# Designing a minibinder for an acetyltransferase

The target is an acetyltransferase from Lysinibacillus odysseyi.

Target sequence: MKITLMKSKDGFEYIEDGDSKARIIWSQEGNTMVMNGTHVSEELRGQGVGKKLLDEAAAYARENGYKMKAVCPYVADSFEKSSDYNDVKA

Starting binder: QSEQARINRRQRRLMRRLRRAAEKNPGFSDKEYDDIIDAFSWPDSDEEVDAFEKVVDEAIAAMQ

Computed backbone of the complex, before any changes:
Amino acid sequence: MKITLMKSKDGFEYIEDGDSKARIIWSQEGNTMVMNGTHVSEELRGQGVGKKLLDEAAAYARENGYKMKAVCPYVADSFEKSSDYNDVKA
Amino acid sequence: QSEQARINRRQRRLMRRLRRAAEKNPGFSDKEYDDIIDAFSWPDSDEEVDAFEKVVDEAIAAMQ
């Protein structure tokens, strides 16, 4: 699965056949990524795509010295149930 | 957007409710929880949250 940084540098997405099938997006506020939303198309459900998107966003945060604020319910739940993101939590 | 913030709070309450129920029922796997959550990751309307609520209610009922 090819998850790529959006040209706007405020999201990651998976594009299939010219359609965005999954994405995670944020608003960049200085060194804070305000995690606004996560969407996974119905056809990709049950495959851990949300986690893959979050892991890509976390890697991006680490590479750039950013912190992630969990506004999106999916990101908030992920941060509550896992310590894997403690280094990037805002 | 205060409307989106309200919708997000509804979604988070339902996610927490599902997680609490799953913690009381060891037969309900982490994968089952993750699959439900993955399916309803970005509601932007009450109608979408209503659909999520129905799935959460059905999952909790199945634990019994």

Every structure and every effect on binding described here comes from computation, not from experiment.

## 1. W42->Y

Could W42->Y give the binder a tighter hold on the target? W42 lies in a binder loop, and its contacts are unknown because the starting design cannot be placed reliably on the target.

No, the predicted hold stays similar. With one aromatic ring exchanged for another, the binder's placement is still uncertain. The starting design remains the parent, the best design so far.

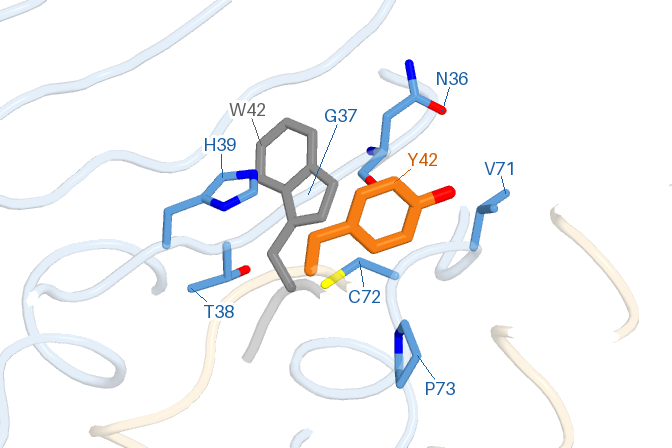
The binder's W42->Y substitution, with the old side chain in gray, the new one in orange and target residues, including N36, T38, H39 and P73, in blue. Throughout, dashed lines are the polar contacts of just the one model drawn; the text follows the consensus of the predictions, so the two can differ.

## 2. R12->L

Does R12->L improve predicted binding? R12 sits in the binder's first helix, with no contacts that can be assigned.

Yes, the prediction improves, and this mutant becomes the parent. The binder now has a well-defined position, with L12 against the target's A76 and D77. Leucine probably suits the small nonpolar surface offered by the alanine methyl group and the aspartate's carbon atoms better than a long, charged arginine does.

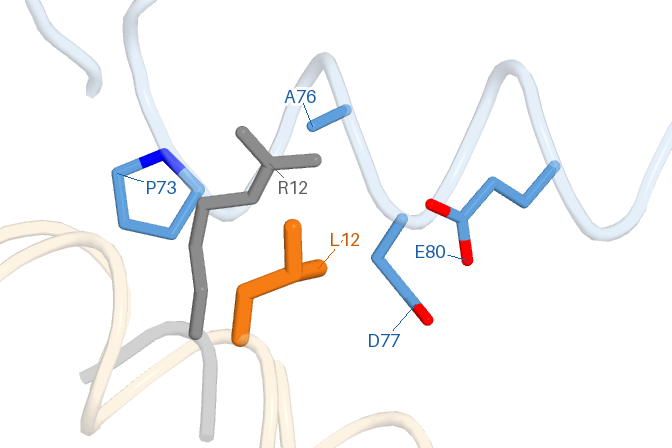
The binder's R12->L substitution beside target residues P73, A76, D77 and E80.

## 3. L12->F

True or false: L12->F, which replaces the binder leucine resting on target A76 and D77, would cost some binding.

True, a large loss is predicted, and leucine stays. The mutant no longer settles into a clear position. Both side chains are hydrophobic, so shape is the likely issue: a rigid ring may not fit where the smaller, branched leucine does.

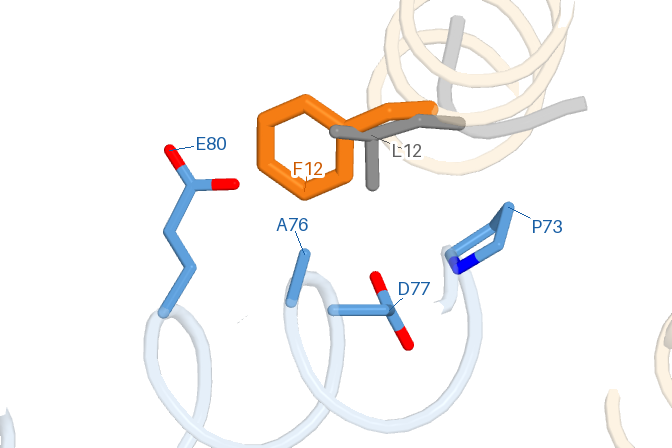
The binder's L12->F substitution with target residues P73, A76, D77 and E80.

## 4. N8->I

Is N8->I worth making? In the parent, N8 lies in the first helix and touches the target's P73.

Probably not: binding is predicted to fall sharply, and the parent is kept. No dependable contacts can be read for the mutant. Although proline offers a nonpolar ring, this spot may call for asparagine's polar amide, or may lack room for a side chain that branches close to the backbone.

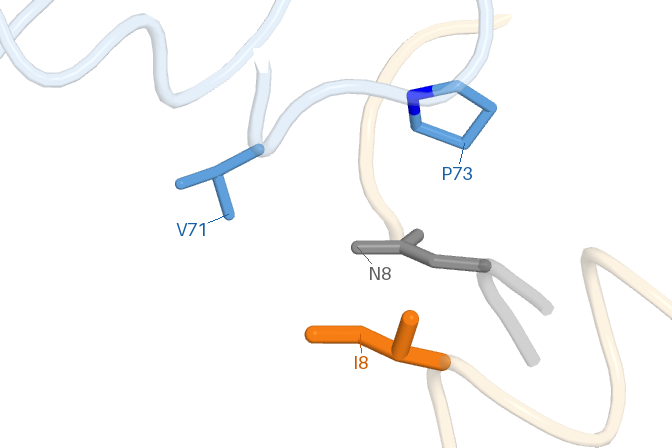
The binder's N8->I substitution near target V71 and P73.

## 5. L12->D + M15->D + R16->N

If L12->D + M15->D + R16->N went into the binder's first helix, would the complex be more or less stable? L12 touches target A76 and D77, M15 touches target P73 and D77, and R16 forms a salt bridge with target E80.

Much less stable, by prediction, so the parent stands. The mutant has no reliable placement. Putting two carboxylates near the target's acidic D77 and E80 while removing a positive charge plausibly trades packing and attraction for repulsion, though no single substitution can be blamed.

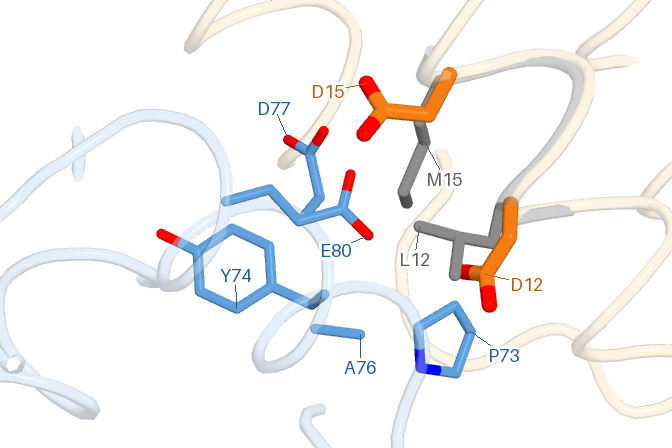
The binder's L12->D + M15->D substitutions, with the mutant laid onto the parent's pose, near target P73, Y74, A76, D77 and E80.

## 6. Q11->M

Is the Q11->M mutant predicted to bind more strongly? The binder's Q11, in the first helix, leans on target P73.

No, it appears comparable and is not carried forward. M11 touches the same proline, suggesting that either side chain can supply this contact. Elsewhere, binder A39 leaves target R45, and binder S41 loses its hydrogen bond to the backbone of target T38.

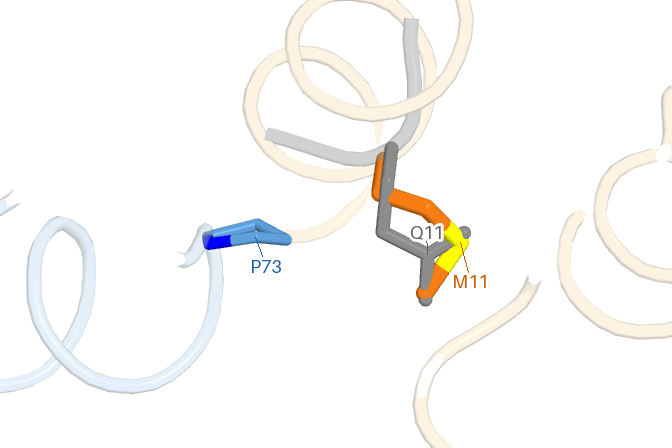
The binder's Q11->M substitution next to target P73.

## 7. R19->K

Could R19->K tighten the binder's hold? R19, in the first helix, forms salt bridges with the target's D77 and E80 and lies against its K81.

No, the predicted hold is far looser, and arginine stays. The binder's position becomes uncertain even though its charge is preserved. Arginine's broad guanidinium group can engage two carboxylates at once, which lysine's single amine and shorter reach probably cannot reproduce here.

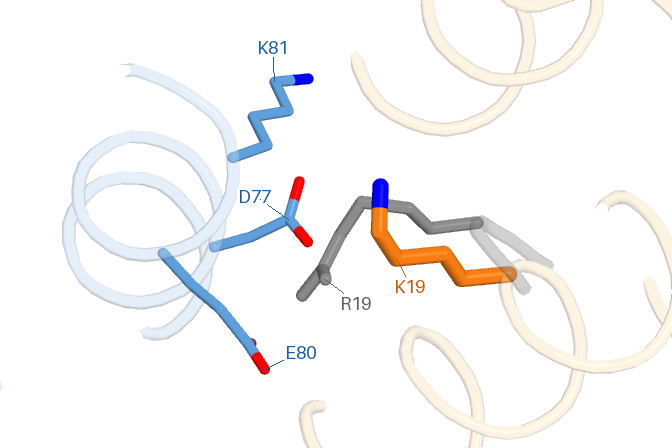
The binder's R19->K substitution with target D77, E80 and K81.

## 8. R19->Y

Does R19->Y improve binding, with tyrosine replacing the binder arginine that pairs with target D77 and E80?

No, it makes predicted binding much worse, and the parent is unchanged. The mutant cannot be placed with confidence. Tyrosine is large and can donate a hydrogen bond, but it is uncharged. Together with the lysine result, this suggests that the site needs both arginine's charge and its geometry.

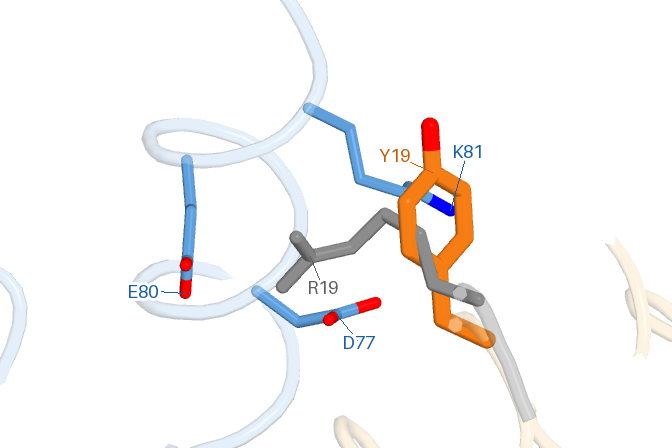
The binder's R19->Y substitution with target D77, E80 and K81.

## 9. D35->E + S41->A

True or false: D35->E + S41->A would cost the binder some binding. D35, in its second helix, touches target G46, while S41, in the loop, hydrogen-bonds to the backbone of target T38.

False; a gain is predicted, and this mutant becomes the parent. E35 still touches G46, and A41 rests against T38 in place of the hydrogen bond. A salt bridge between binder D34 and target K81 disappears. These contacts do not readily explain the gain, and neither substitution can be credited alone.

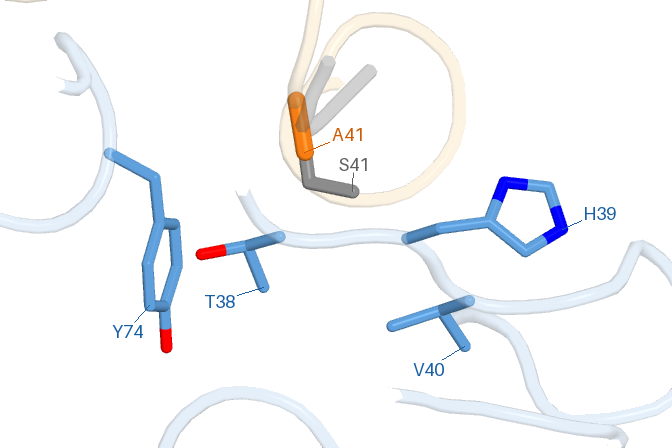
The binder's S41->A substitution among target T38, H39, V40 and Y74.

## 10. D34->A

How about D34->A for the binder: is it worth it? D34 belongs to the second helix and sits against target G46.

Probably not; predicted binding drops steeply, so aspartate stays. A34 makes no consistent target contact, binder D38 loses touch with target V40, and binder W42 with target I25. The acidic side chain may help position this stretch of the binder, giving it a larger role than its own contact suggests.

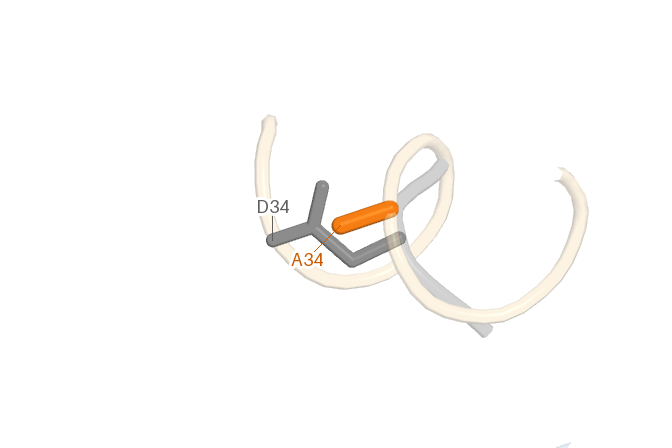
The binder's D34->A substitution, with the parent laid onto the mutant's pose and no target residue close enough to be drawn.

## 11. D38->F + W42->Y

With D38->F + W42->Y in the binder, would the complex be more or less stable? D38, in the second helix, touches target V40 and R45 and hydrogen-bonds to the backbone of target G46. W42 lies across target I25, N36, G37 and T38.

About equally stable in the prediction, so the parent is kept. F38 spreads over target T38, V40, R45, G50 and Y74, with a backbone hydrogen bond to R45, while Y42 touches target H39. Binder K31, D34 and E35 gain contacts around target R45 and G46, but binder A39 and A41 lose theirs with target R45 and T38. The gains and losses may simply cancel.

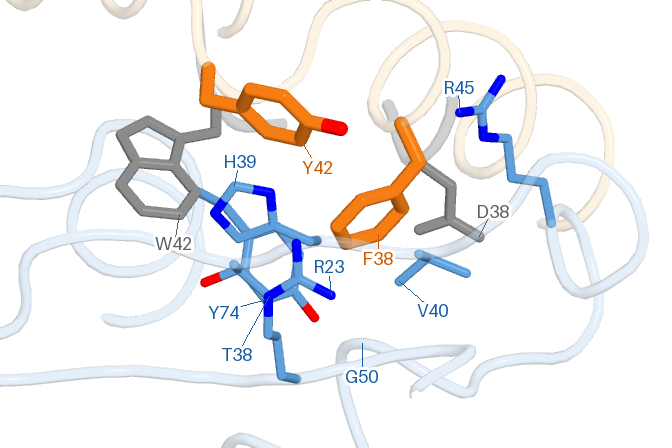
The binder's D38->F + W42->Y substitutions with target residues including T38, H39, V40, R45 and Y74.

## 12. M15->W

Is the M15->W mutant predicted to bind more strongly? The binder's M15, in the first helix, nestles against target P73, Y74 and D77.

No, it is predicted to bind far more weakly, and methionine stays. No trustworthy arrangement of the complex emerges. Flexible methionine can mould itself to the target helix, whereas a bulky indole probably keeps the two surfaces apart.

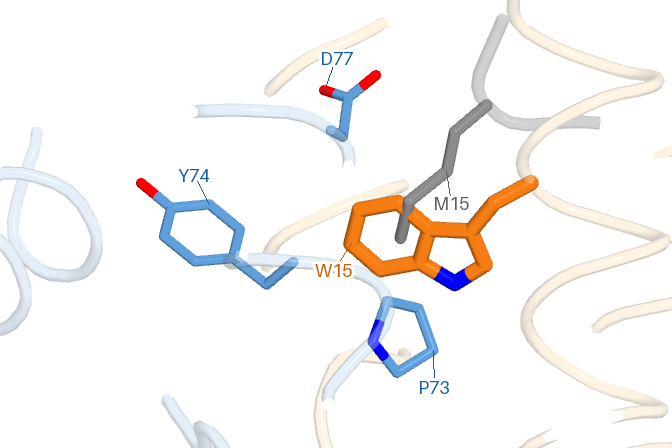
The binder's M15->W substitution beside target P73, Y74 and D77.

## 13. N8->I + E35->H

Could N8->I + E35->H give a tighter hold? In this parent, N8 touches target P73 and hydrogen-bonds to the backbone of target V71, while E35 touches target G46.

No, a much looser hold is predicted, and neither substitution is kept. The binder's placement is again unresolved. Isoleucine's side chain cannot make the hydrogen bond, and N8->I was already damaging alone in an earlier parent. It may account for this loss, leaving the effect of E35->H unknown.

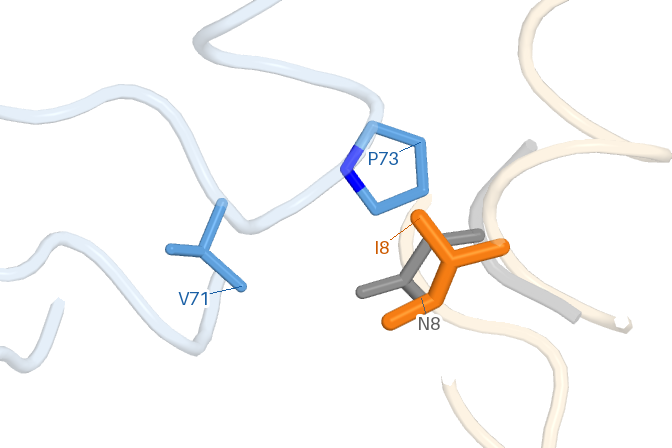
The binder's N8->I substitution with target V71 and P73.

## 14. D38->E

Does D38->E improve binding? The binder's D38 lies against target V40 and R45 and hydrogen-bonds to the backbone of target G46.

Yes, predicted binding improves greatly, making this the new parent. E38 keeps those contacts and adds a hydrogen bond to the backbone of target G50, while binder K31 comes to rest on target G46. The extra methylene probably lets the carboxylate reach further into this glycine-rich stretch, where a loop leads into a helix and exposed backbone NH groups would suit a negative charge.

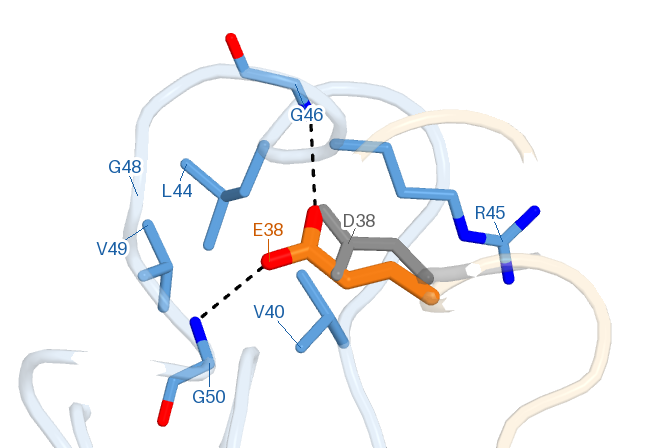
The binder's D38->E substitution with target residues including V40, R45, G46, G48 and G50.

## 15. R19->Q + K31->F + E38->V

True or false: R19->Q + K31->F + E38->V would cost the binder some binding. R19 pairs with target D77 and E80, and K31, in the second helix, touches target G46. E38 touches target V40 and R45 and hydrogen-bonds to the target backbone at G46 and G50.

True, the predicted loss is large, and the parent stands. The mutant has no clear binding position. Glutamine cannot form salt bridges and valine has no side-chain hydrogen bonding, so both helices probably lose an anchor. The individual effects cannot be separated.

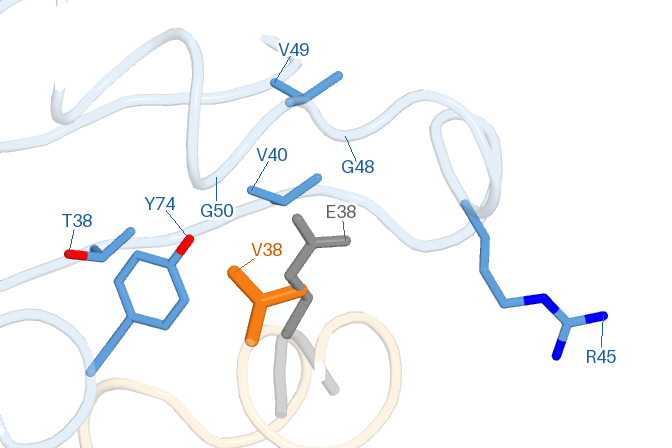
The binder's E38->V substitution with target residues including V40, R45, G50 and Y74.

## 16. R19->K

Is R19->K worth making in the present parent? The binder's R19 still bridges target D77 and E80 and touches target K81.

Probably not; binding is again predicted to fall heavily, and arginine is retained. As before, the lysine mutant cannot be placed reliably. The improvements in the second helix and loop apparently do not make up for losing the guanidinium group.

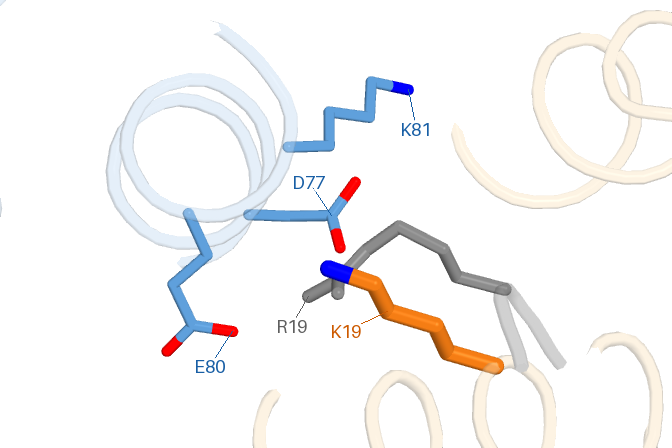
The binder's R19->K substitution beside target D77, E80 and K81.

## 17. E3->R + I37->T + W42->S

If E3->R + I37->T + W42->S went into the binder, would the complex be more or less stable? E3, in the first helix, has no lasting target contact. I37, in the second, touches target Y74, and W42 covers target I25, N36 and G37.

More stable, according to the prediction, and all three enter the parent. R3 makes no lasting contact either, T37 only grazes Y74, and S42 hydrogen-bonds to the backbone of target T38. Binder A41 gains a backbone-to-backbone hydrogen bond with target Y74. Smaller side chains may let the loop settle closer, although the credit cannot go to any one substitution.

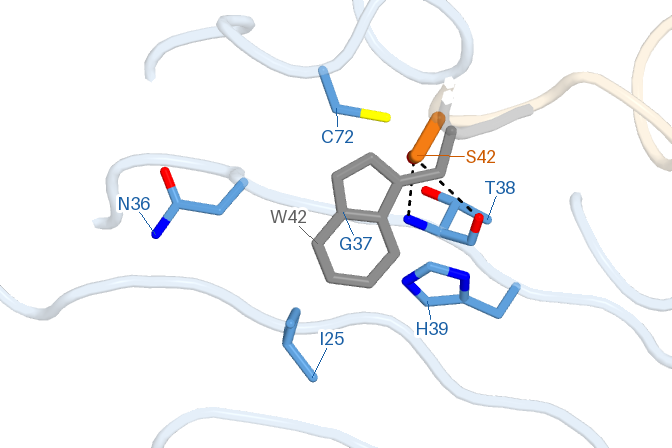
The binder's W42->S substitution with target residues including I25, N36, G37 and T38.

## 18. R16->F + K31->L + T37->V

Is the R16->F + K31->L + T37->V mutant predicted to bind more strongly? In the parent, R16 forms a salt bridge with target E80, K31 touches target G46, and T37 brushes target Y74.

No, its predicted binding is far weaker, and it is set aside. F16 lies against E80 with no charge pairing, L31 hardly reaches G46, and V37 sits against Y74. Target K81 regains its salt bridge with binder D34 but loses contact with binder Y33. The missing salt bridge to E80 is a plausible cause, though this mutant does not isolate it.

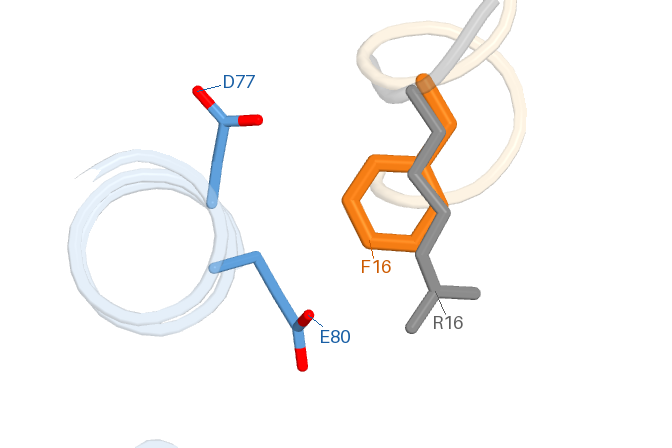
The binder's R16->F substitution near target D77 and E80.

## 19. D34->E

Could D34->E give the binder a tighter hold? Its D34 now only skims target G46, G48 and K81.

No, the predicted hold stays similar, and the parent is kept. E34 also comes near target G50, K51 and Y74, but all its contacts are faint. Given the earlier loss with alanine, an acidic or polar group may matter more here than exact length.

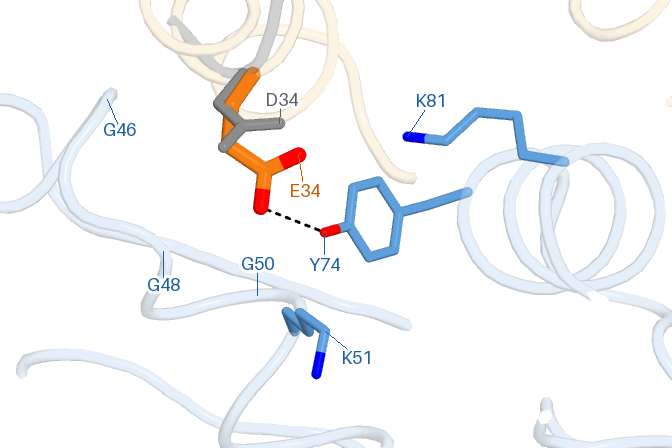
The binder's D34->E substitution with target G46, G48, G50, K51, Y74 and K81.

## Which design comes out best?

Mutant 17 does, with a confidently modelled interface and far better predicted binding than the start. It carries E3->R + R12->L + D35->E + I37->T + D38->E + S41->A + W42->S.

Final binder: QSRQARINRRQLRLMRRLRRAAEKNPGFSDKEYDEITEAFASPDSDEEVDAFEKVVDEAIAAMQ

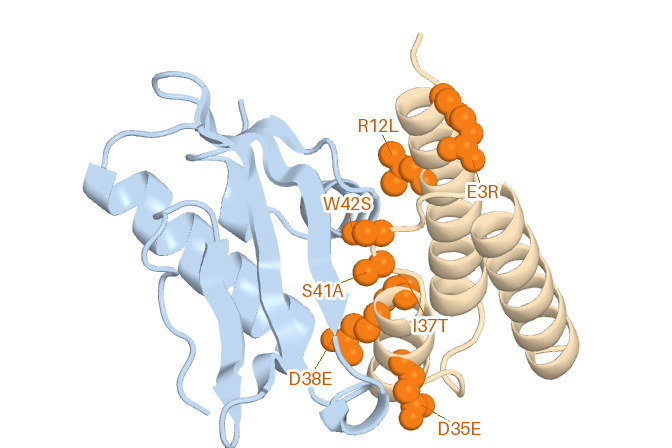
The whole final complex, with the target in pale blue, the binder in pale orange and the side chains that differ from the start as orange spheres.

## What does this target want from a binder?

Along the target helix from P73 to K81, the predictions favor moderately sized hydrophobic side chains next to arginines. Binder L12 and M15 cover target P73, Y74, A76 and D77, while binder R19 pairs with target D77 and E80, and binder R16 with E80. Binder N8 hydrogen-bonds to the backbone of target V71, and binder Y33, never varied, to target D77.

Elsewhere, they favor hydrogen bonds to the target's backbone. Glutamate at binder position 38 reaches target G46 and G50, and either acidic residue serves at binder position 34. The binder's small A41 and S42 meet the backbone at target Y74 and T38, although both arrived alongside other substitutions.

The predictions argue against aromatic bulk at binder positions 12 and 15, isoleucine at 8, alanine at 34, and replacing R19, even with lysine. On the less direct evidence of combined substitutions, they also discourage placing acidic side chains opposite target D77 or removing the positive charge at binder position 16.